# Nanobody variants against a SUF system Fe-S cluster assembly protein

The target is the SUF system Fe-S cluster assembly protein from Pseudomonadota.

Target sequence: MNETLTPYIKKPEGADDKPIESGARPRTPEELRPDIVDALRTVYDPEIPVNIYDLGLIYNFEIDEDYFVDVSMTLTAPGCPVAETFPGIVENAVKSVVGVSDARVELTFDPPWTMDNMSEEAKLELGMI

Starting nanobody, numbered sequentially along the chain: QLQLVESGGGLVQPGGSLRLSCEASGFTVSSRAMYWYRQAPGKQRELVAMILIFGFIFYADSVKGRFTISRDNAKNTVYLQMNSLRPEDTAIYYCVTTVGRGGGYTFYWGKGTPVTVSS

The predicted pose of the binder on its target:
Amino acid sequence: MNETLTPYIKKPEGADDKPIESGARPRTPEELRPDIVDALRTVYDPEIPVNIYDLGLIYNFEIDEDYFVDVSMTLTAPGCPVAETFPGIVENAVKSVVGVSDARVELTFDPPWTMDNMSEEAKLELGMI
Amino acid sequence: QLQLVESGGGLVQPGGSLRLSCEASGFTVSSRAMYWYRQAPGKQRELVAMILIFGFIFYADSVKGRFTISRDNAKNTVYLQMNSLRPEDTAIYYCVTTVGRGGGYTFYWGKGTPVTVSS
Repeated sequence: MNETLTPYIKKPEGADDKPIESGARPRTPEELRPDIVDALRTVYDPEIPVNIYDLGLIYNFEIDEDYFVDVSMTLTAPGCPVAETFPGIVENAVKSVVGVSDARVELTFDPPWTMDNMSEEAKLELGMI
Repeated sequence: QLQLVESGGGLVQPGGSLRLSCEASGFTVSSRAMYWYRQAPGKQRELVAMILIFGFIFYADSVKGRFTISRDNAKNTVYLQMNSLRPEDTAIYYCVTTVGRGGGYTFYWGKGTPVTVSS
């Protein structure tokens, strides 16, 4: 089998289908944060079956006055070959959020990732607790 | 067809050791993350150990320092060396891998190998 490690995006099911109101005001950066988190939750790690936000790979993100999003993230191990492609996939997921002007991802391994970074929900799903 | 076959379980006294084996077919054990899960009667399945493709290893706190996961690529086999066994380690142990497929993961489970730790 010749499958390569690639992150993938899973679109959420069952999203609220309420009609979009015309004339809605532009959202503030703070109002965008939940949508950015939801977008990050669509991106899955290629080895551990958990989205990157609940896996704790996102150390932080900032949204500036121009709606540019600056993401700091890590991977489960340094030297993983997905390091070349993963930042672009995450950037695209964040840019898909209505109201985001652009996104940049910086990859860091300081501090290194550990399993303790996972959300409690992800730990339950994997059977760690 | 992915298959995982565990062996090496049995009855052992507290403080004893066992080595579980998981022979894989349909893929190479070095090409995927490999996991050991266990399930005691009346309890939820719990992740015991994990080894990633590039060598990152995780252990549950309850087994850290006592259990060791490893793989032998020539035999296409993953091992769980279990030392200093305790009655609470009694469970059915499962070898597991995952395959990513468009929009999700499929978990592939072995049949399980029972381990009983008692006097």

All structures and binding effects here are computed rather than measured.

## 1. A33H and F56I

Together, A33H and F56I are predicted to diminish binding sharply. In the starting binder, A33 in CDR1 sits against target E47, and F56 in CDR2 rests on target W113. The variant cannot be placed reliably. Histidine may crowd a small space, or isoleucine may be a poor substitute for an aromatic ring. The start remains the running best.

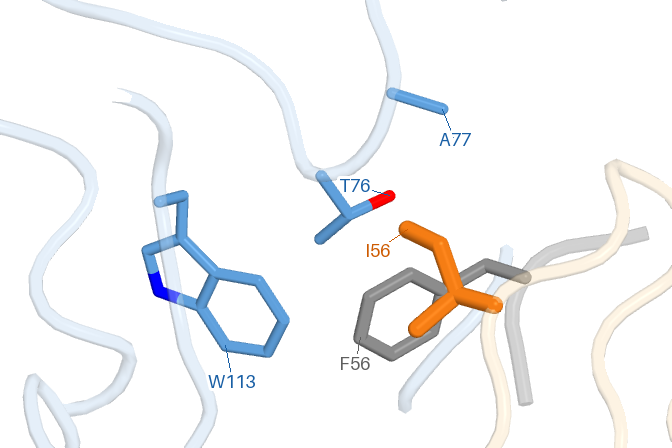
F56I near target T76, A77 and W113, with the old side chain gray, the new one orange and target residues blue. Only one of the repeated predictions is pictured each time, with dashes for its possible hydrogen bonds; only those that persist from model to model count as bonds in the text.

## 2. F107N

F107N is predicted to be harmless, but is not kept. The binder's CDR3 phenylalanine lies against target P49, whereas asparagine finds no lasting partner. Binder T98 takes up contact with P49, which may compensate, although binder Y105 loses target Y8.

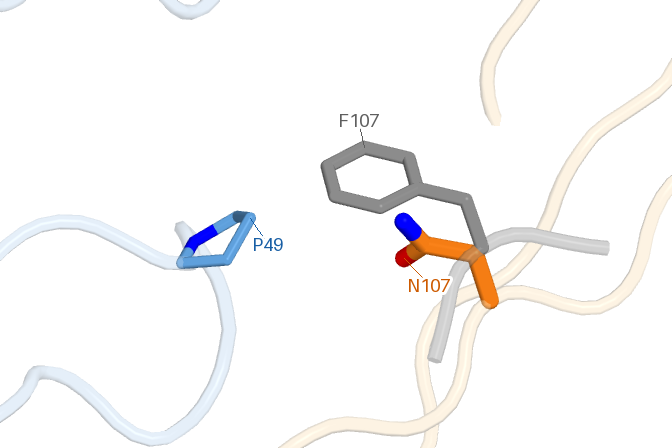
F107N beside target P49.

## 3. Y35R, I53R and F58K

The variant with Y35R, I53R and F58K ranks far lower. In the running best, binder Y35 hydrogen-bonds to the backbone of target E47, I53 touches target L5 and E47, and F58 covers target M115 and M128. No dependable pose emerges. Three positive charges probably suit these largely nonpolar contacts poorly, despite the nearby glutamate.

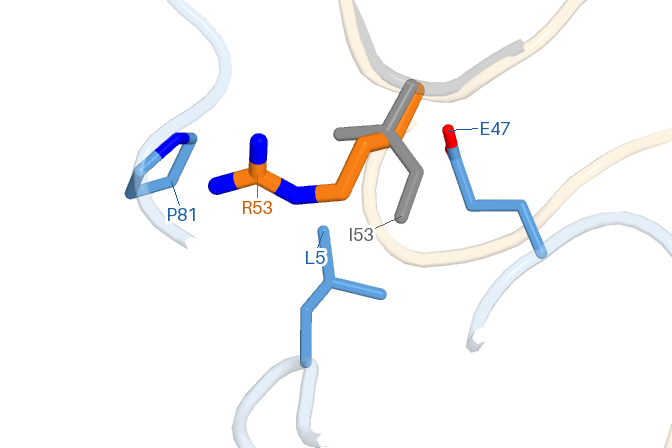
I53R overlaid on the earlier pose, with target L5, E47 and P81.

## 4. F107P

F107P is predicted to be tolerated, leaving the running best unchanged. Proline gives up the contact with target P49, and the salt bridge from binder R32 to target E3 also disappears. Neither interaction seems essential here.

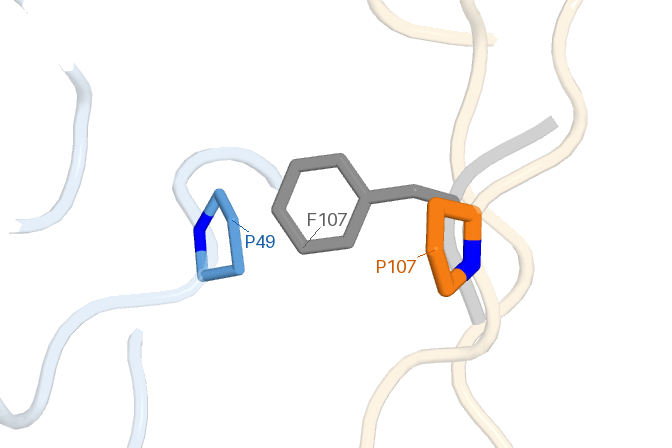
F107P next to target P49.

## 5. G103V and F107S

Combining G103V and F107S is predicted to be harmful. Binder G103 only grazes target Y8 and K10, while F107 meets target P49. The variant's placement is uncertain. Since other swaps remove the ring without cost, valine may be restricting the CDR3 loop, but its effect is not isolated.

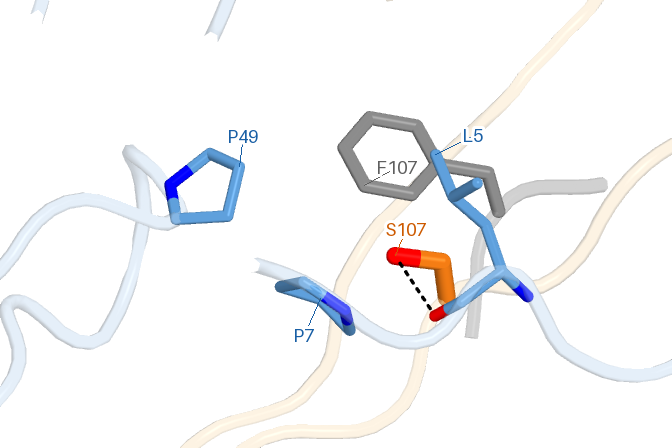
F107S with target L5, P7 and P49.

## 6. F107I

On its own, F107I ranks far lower. There is no trustworthy pose, and losing the ring's contact with target P49 cannot explain the drop, since asparagine and proline are tolerated here.

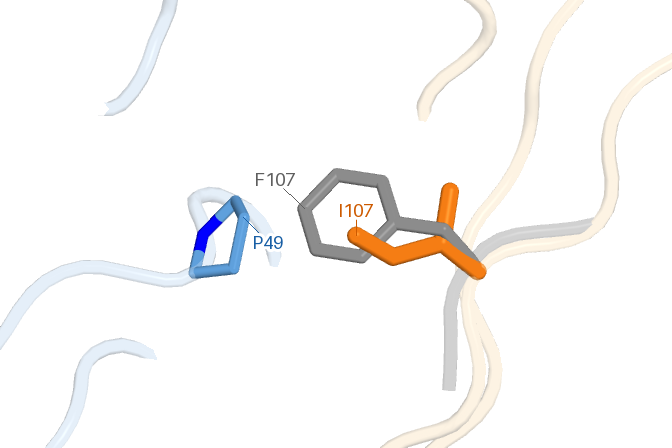
F107I superimposed on the earlier pose, beside target P49.

## 7. L52I

L52I ranks about level with the running best and is not carried forward. Leucine in CDR2 touches target E47 and I48, while isoleucine retains only E47. A similarly sized aliphatic side chain appears sufficient in this setting.

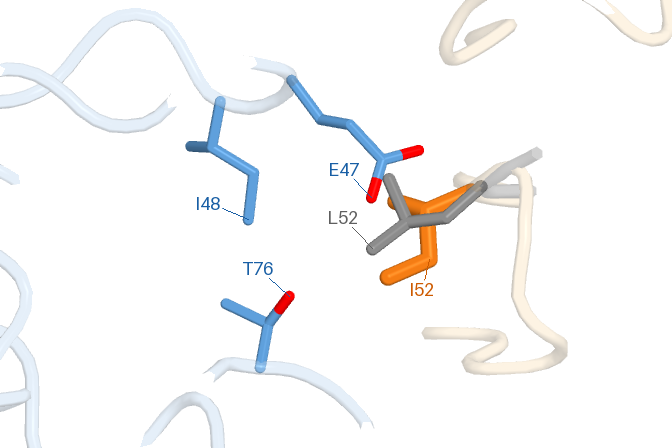
L52I among target E47, I48 and T76.

## 8. L52F, I53F and Y105F

The swaps L52F, I53F and Y105F are predicted to diminish binding. Binder L52 and I53 both lie against target E47, where larger rings might not fit. Binder Y105 contacts target Y8, Y44 and P49 and hydrogen-bonds to the D45 backbone, which a phenylalanine side chain cannot do. Without a reliable pose, either explanation is tentative.

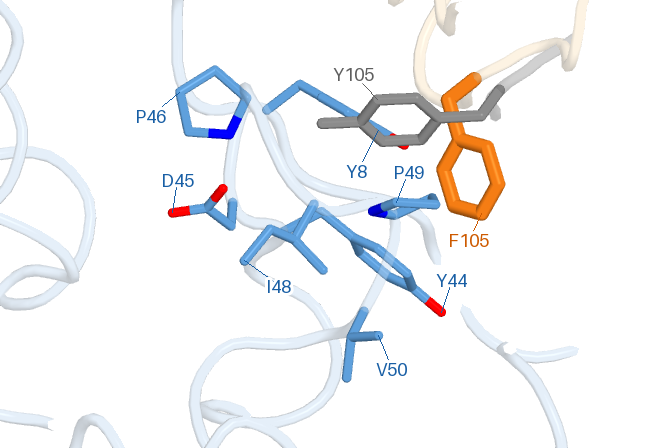
Y105F with target residues including Y8, Y44, D45 and P49.

## 9. F58Y

F58Y is predicted to boost binding, and this variant becomes the running best. Tyrosine keeps the CDR2 ring against target M115 and M128, whose flexible, sulfur-containing side chains generally pair well with aromatics. Binder R32 loses its salt bridge to target E3, and framework L47 loses target M128. The hydroxyl shows no new hydrogen bond, so the contacts leave the gain unexplained.

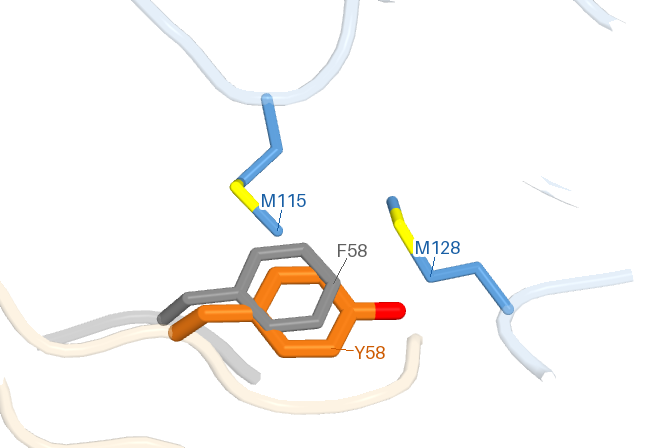
F58Y beside target M115 and M128.

## 10. S31G and Y58L

S31G with Y58L is predicted to be severely damaging. Binder S31 only brushes target N2, whereas Y58 rests on target M115 and M128. The variant has no settled placement. Losing the broad aromatic face is a plausible cause, though glycine could also loosen CDR1.

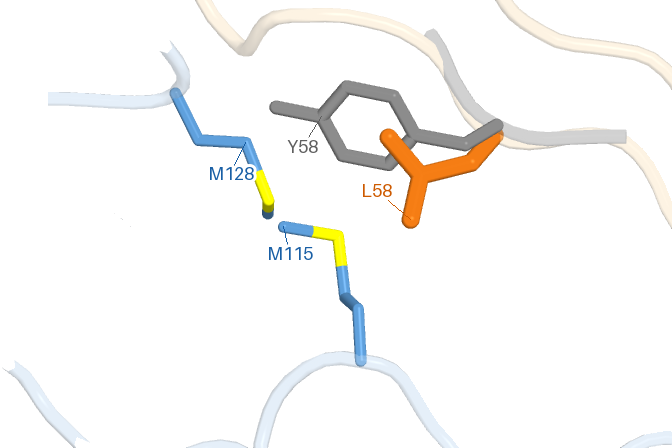
Y58L with target M115 and M128.

## 11. Y35N and G100L

With Y35N and G100L, the design ranks higher, and both swaps join F58Y in the running best. Asparagine forfeits the hydrogen bond to the target E47 backbone. In CDR3, where glycine only skimmed target Y8, leucine reaches target Y44. Binder T98 also gains target P49, and binder Y105 adds a hydrogen bond to the target V50 backbone. These CDR3 gains may outweigh the CDR1 loss, but neither swap is tested alone.

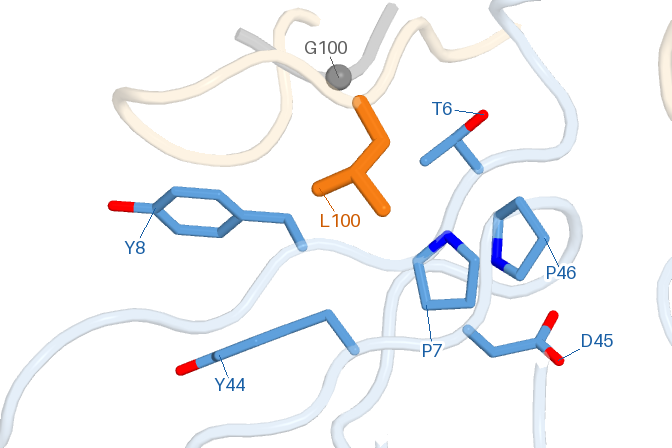
G100L near target Y8, Y44, D45 and P46.

## 12. G102W and F107L

The pair G102W and F107L ranks lower. Binder position 102 has no stable partner before or after, and L107 still meets target P49. Elsewhere, binder L100 and Y105 both leave target Y44, and Y105 loses its bond to the target D45 backbone. New contacts from binder T98 to target E47 and from Y105 to target P46 apparently do not make up for this.

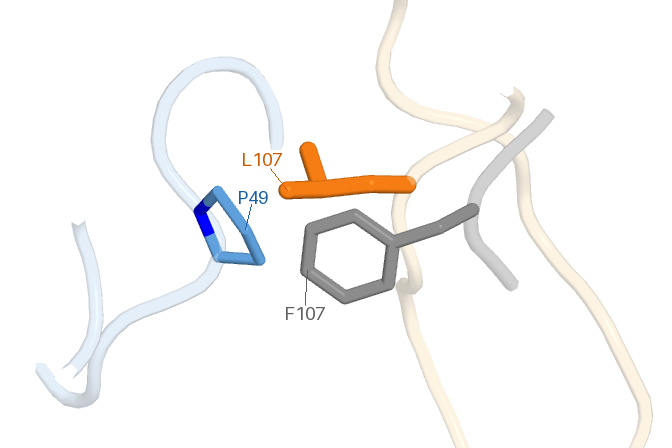
F107L against target P49.

## 13. N35Y, F54A and Y105V

Together, N35Y, F54A and Y105V are predicted to be advantageous, and all enter the running best. The pose shifts. Restored binder Y35 again hydrogen-bonds to the target E47 backbone, and A54 sits on target G79, where phenylalanine had touched C80 and P81.

Binder V105 gives up tyrosine's contacts with target Y44 and P49 and its bonds to the nearby backbone. It instead nestles against target L5, Y8 and P46, bonding to Y8 through its own backbone. Binder Y37, L52 and I53 gain target L126, T76 and P81, respectively, while L100 loses target Y44. The smaller side chains may let the nanobody settle differently, but no single swap can take the credit.

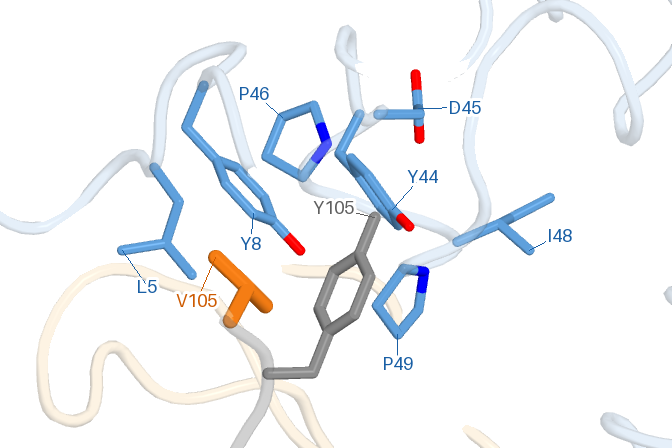
Y105V among target L5, Y8, Y44, P46 and P49.

## 14. A33R, I53K and G104I

A33R, I53K and G104I are predicted to diminish binding greatly. In the running best, binder A33 and I53 press against target E47, I53 also meets target P81, and G104 hardly reaches target Y8. The new pose is unresolved. As in variant 3, positive charges near E47 bring no benefit, perhaps because long side chains disrupt a close fit.

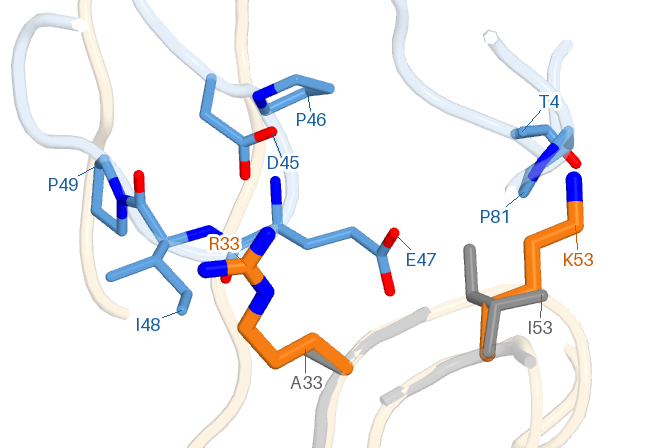
A33R and I53K overlaid on the earlier pose, with target residues including E47 and P81.

## 15. R32Y, G104I and V105Y

R32Y, G104I and V105Y are predicted to be harmless as a set, and are not kept. Binder R32 had touched target L5 and bonded to the E3 backbone; neither Y32 nor I104 holds a steady contact. The pose shifts, and binder Y105 returns to target Y44 and P49, bonding to the backbones of D45, I48 and V50. Binder L100 gains target Y44 and P46, while F107 loses target L126. The two arrangements appear comparable.

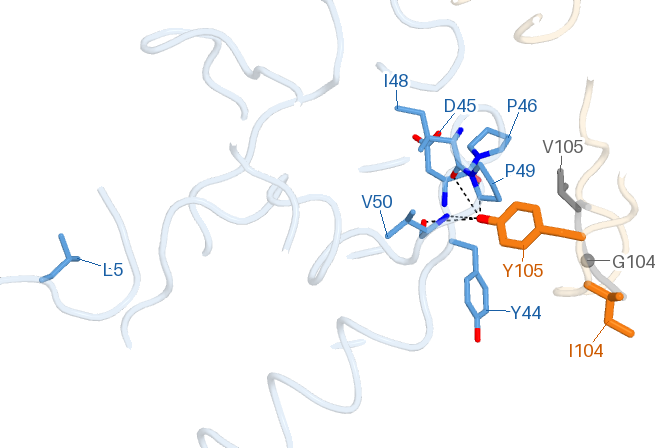
V105Y and G104I near target L5, Y44, D45, P49 and V50.

## 16. T28I, L52I and V105S

The variant carrying T28I, L52I and V105S ranks far lower. Binder I28 lacks the hydroxyl that hydrogen-bonded to target E3, and I52 loses target I48. Binder S105 keeps its interactions with target Y8 but not valine's nonpolar contacts with L5 and P46. L52I was tolerated earlier, which points toward the other swaps, although the pose has since changed.

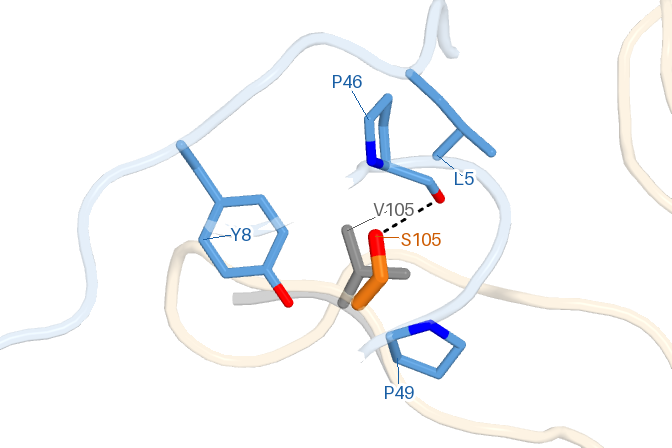
V105S with target L5, Y8, P46 and P49.

## 17. L52F

L52F alone is predicted to be harmful. The ring retains target E47, I48 and T76 and adds W113. However, binder M50 loses target M115, I53 loses target P81, and F56 loses target W113. The extra bulk seems to gain its contact by displacing its neighbors.

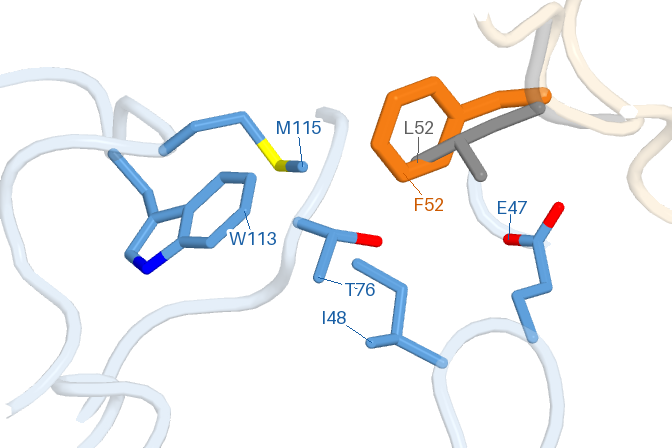
L52F among target E47, I48, T76, W113 and M115.

## 18. V105P

V105P is predicted to be tolerated, and valine stays. Proline has no backbone NH, and the hydrogen bond to target Y8 disappears. Its ring still touches Y8 and trades target L5 and P46 for Y44 and P49. Binder R32 gains a salt bridge to target E3, and T98 contacts target E47 and bonds to its backbone, possibly balancing the losses.

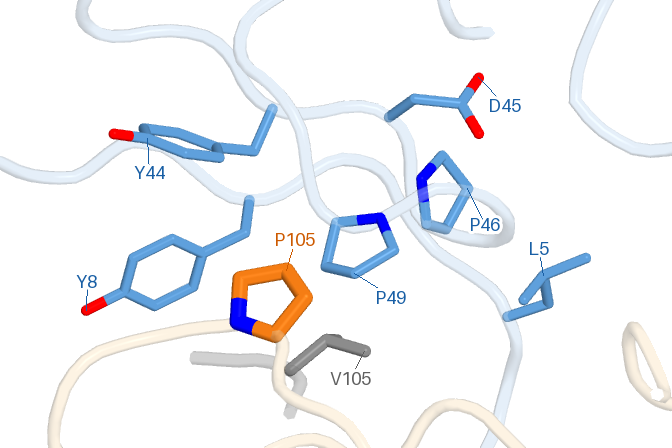
V105P near target L5, Y8, Y44, P46 and P49.

## The overall best and what the target wants

Variant 13 is the overall best, ranking far higher than the start, with a confidently predicted interface. Its net swaps are F54A, F58Y, G100L and Y105V.

Final sequence: QLQLVESGGGLVQPGGSLRLSCEASGFTVSSRAMYWYRQAPGKQRELVAMILIAGFIYYADSVKGRFTISRDNAKNTVYLQMNSLRPEDTAIYYCVTTVLRGGGVTFYWGKGTPVTVSS

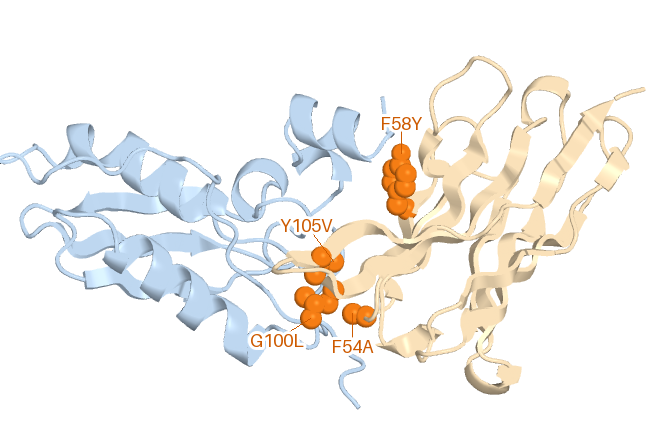
The final complex, with the target pale blue, the binder pale orange and side chains that differ from the start as orange spheres.

The predictions favor a close, uncharged fit around target E47 and I48. The binder supplies a small A33, aliphatic L52 and I53, and hydrogen bonds from Y35 and the I53 backbone, though one improved variant lacks Y35. Small A54 fits beside target G79. Aromatic binder F56 and Y58 cover target W113, M115 and M128, and tyrosine at 58 is the only gain shown by a single swap. Framework Y37 and L47 bond to the target backbone at L126 and G127.

Near the target's N-terminus, the favored design offers polar T28 and R32 to target E3, and compact, nonpolar V105 to target L5, Y8 and P46. Proline also serves at binder position 105, as does tyrosine alongside other swaps in a shifted pose. Binder T98 and F107 meet target P49, although the ring is dispensable in the starting design.

The predictions argue directly against phenylalanine at binder position 52 and isoleucine at 107. On the weaker evidence of combined swaps, they also disfavor bulky or positive residues at 33 and 53, losing the rings at 56 or 58, and giving up the hydrogen bond at 28 together with the nonpolar contacts at 105.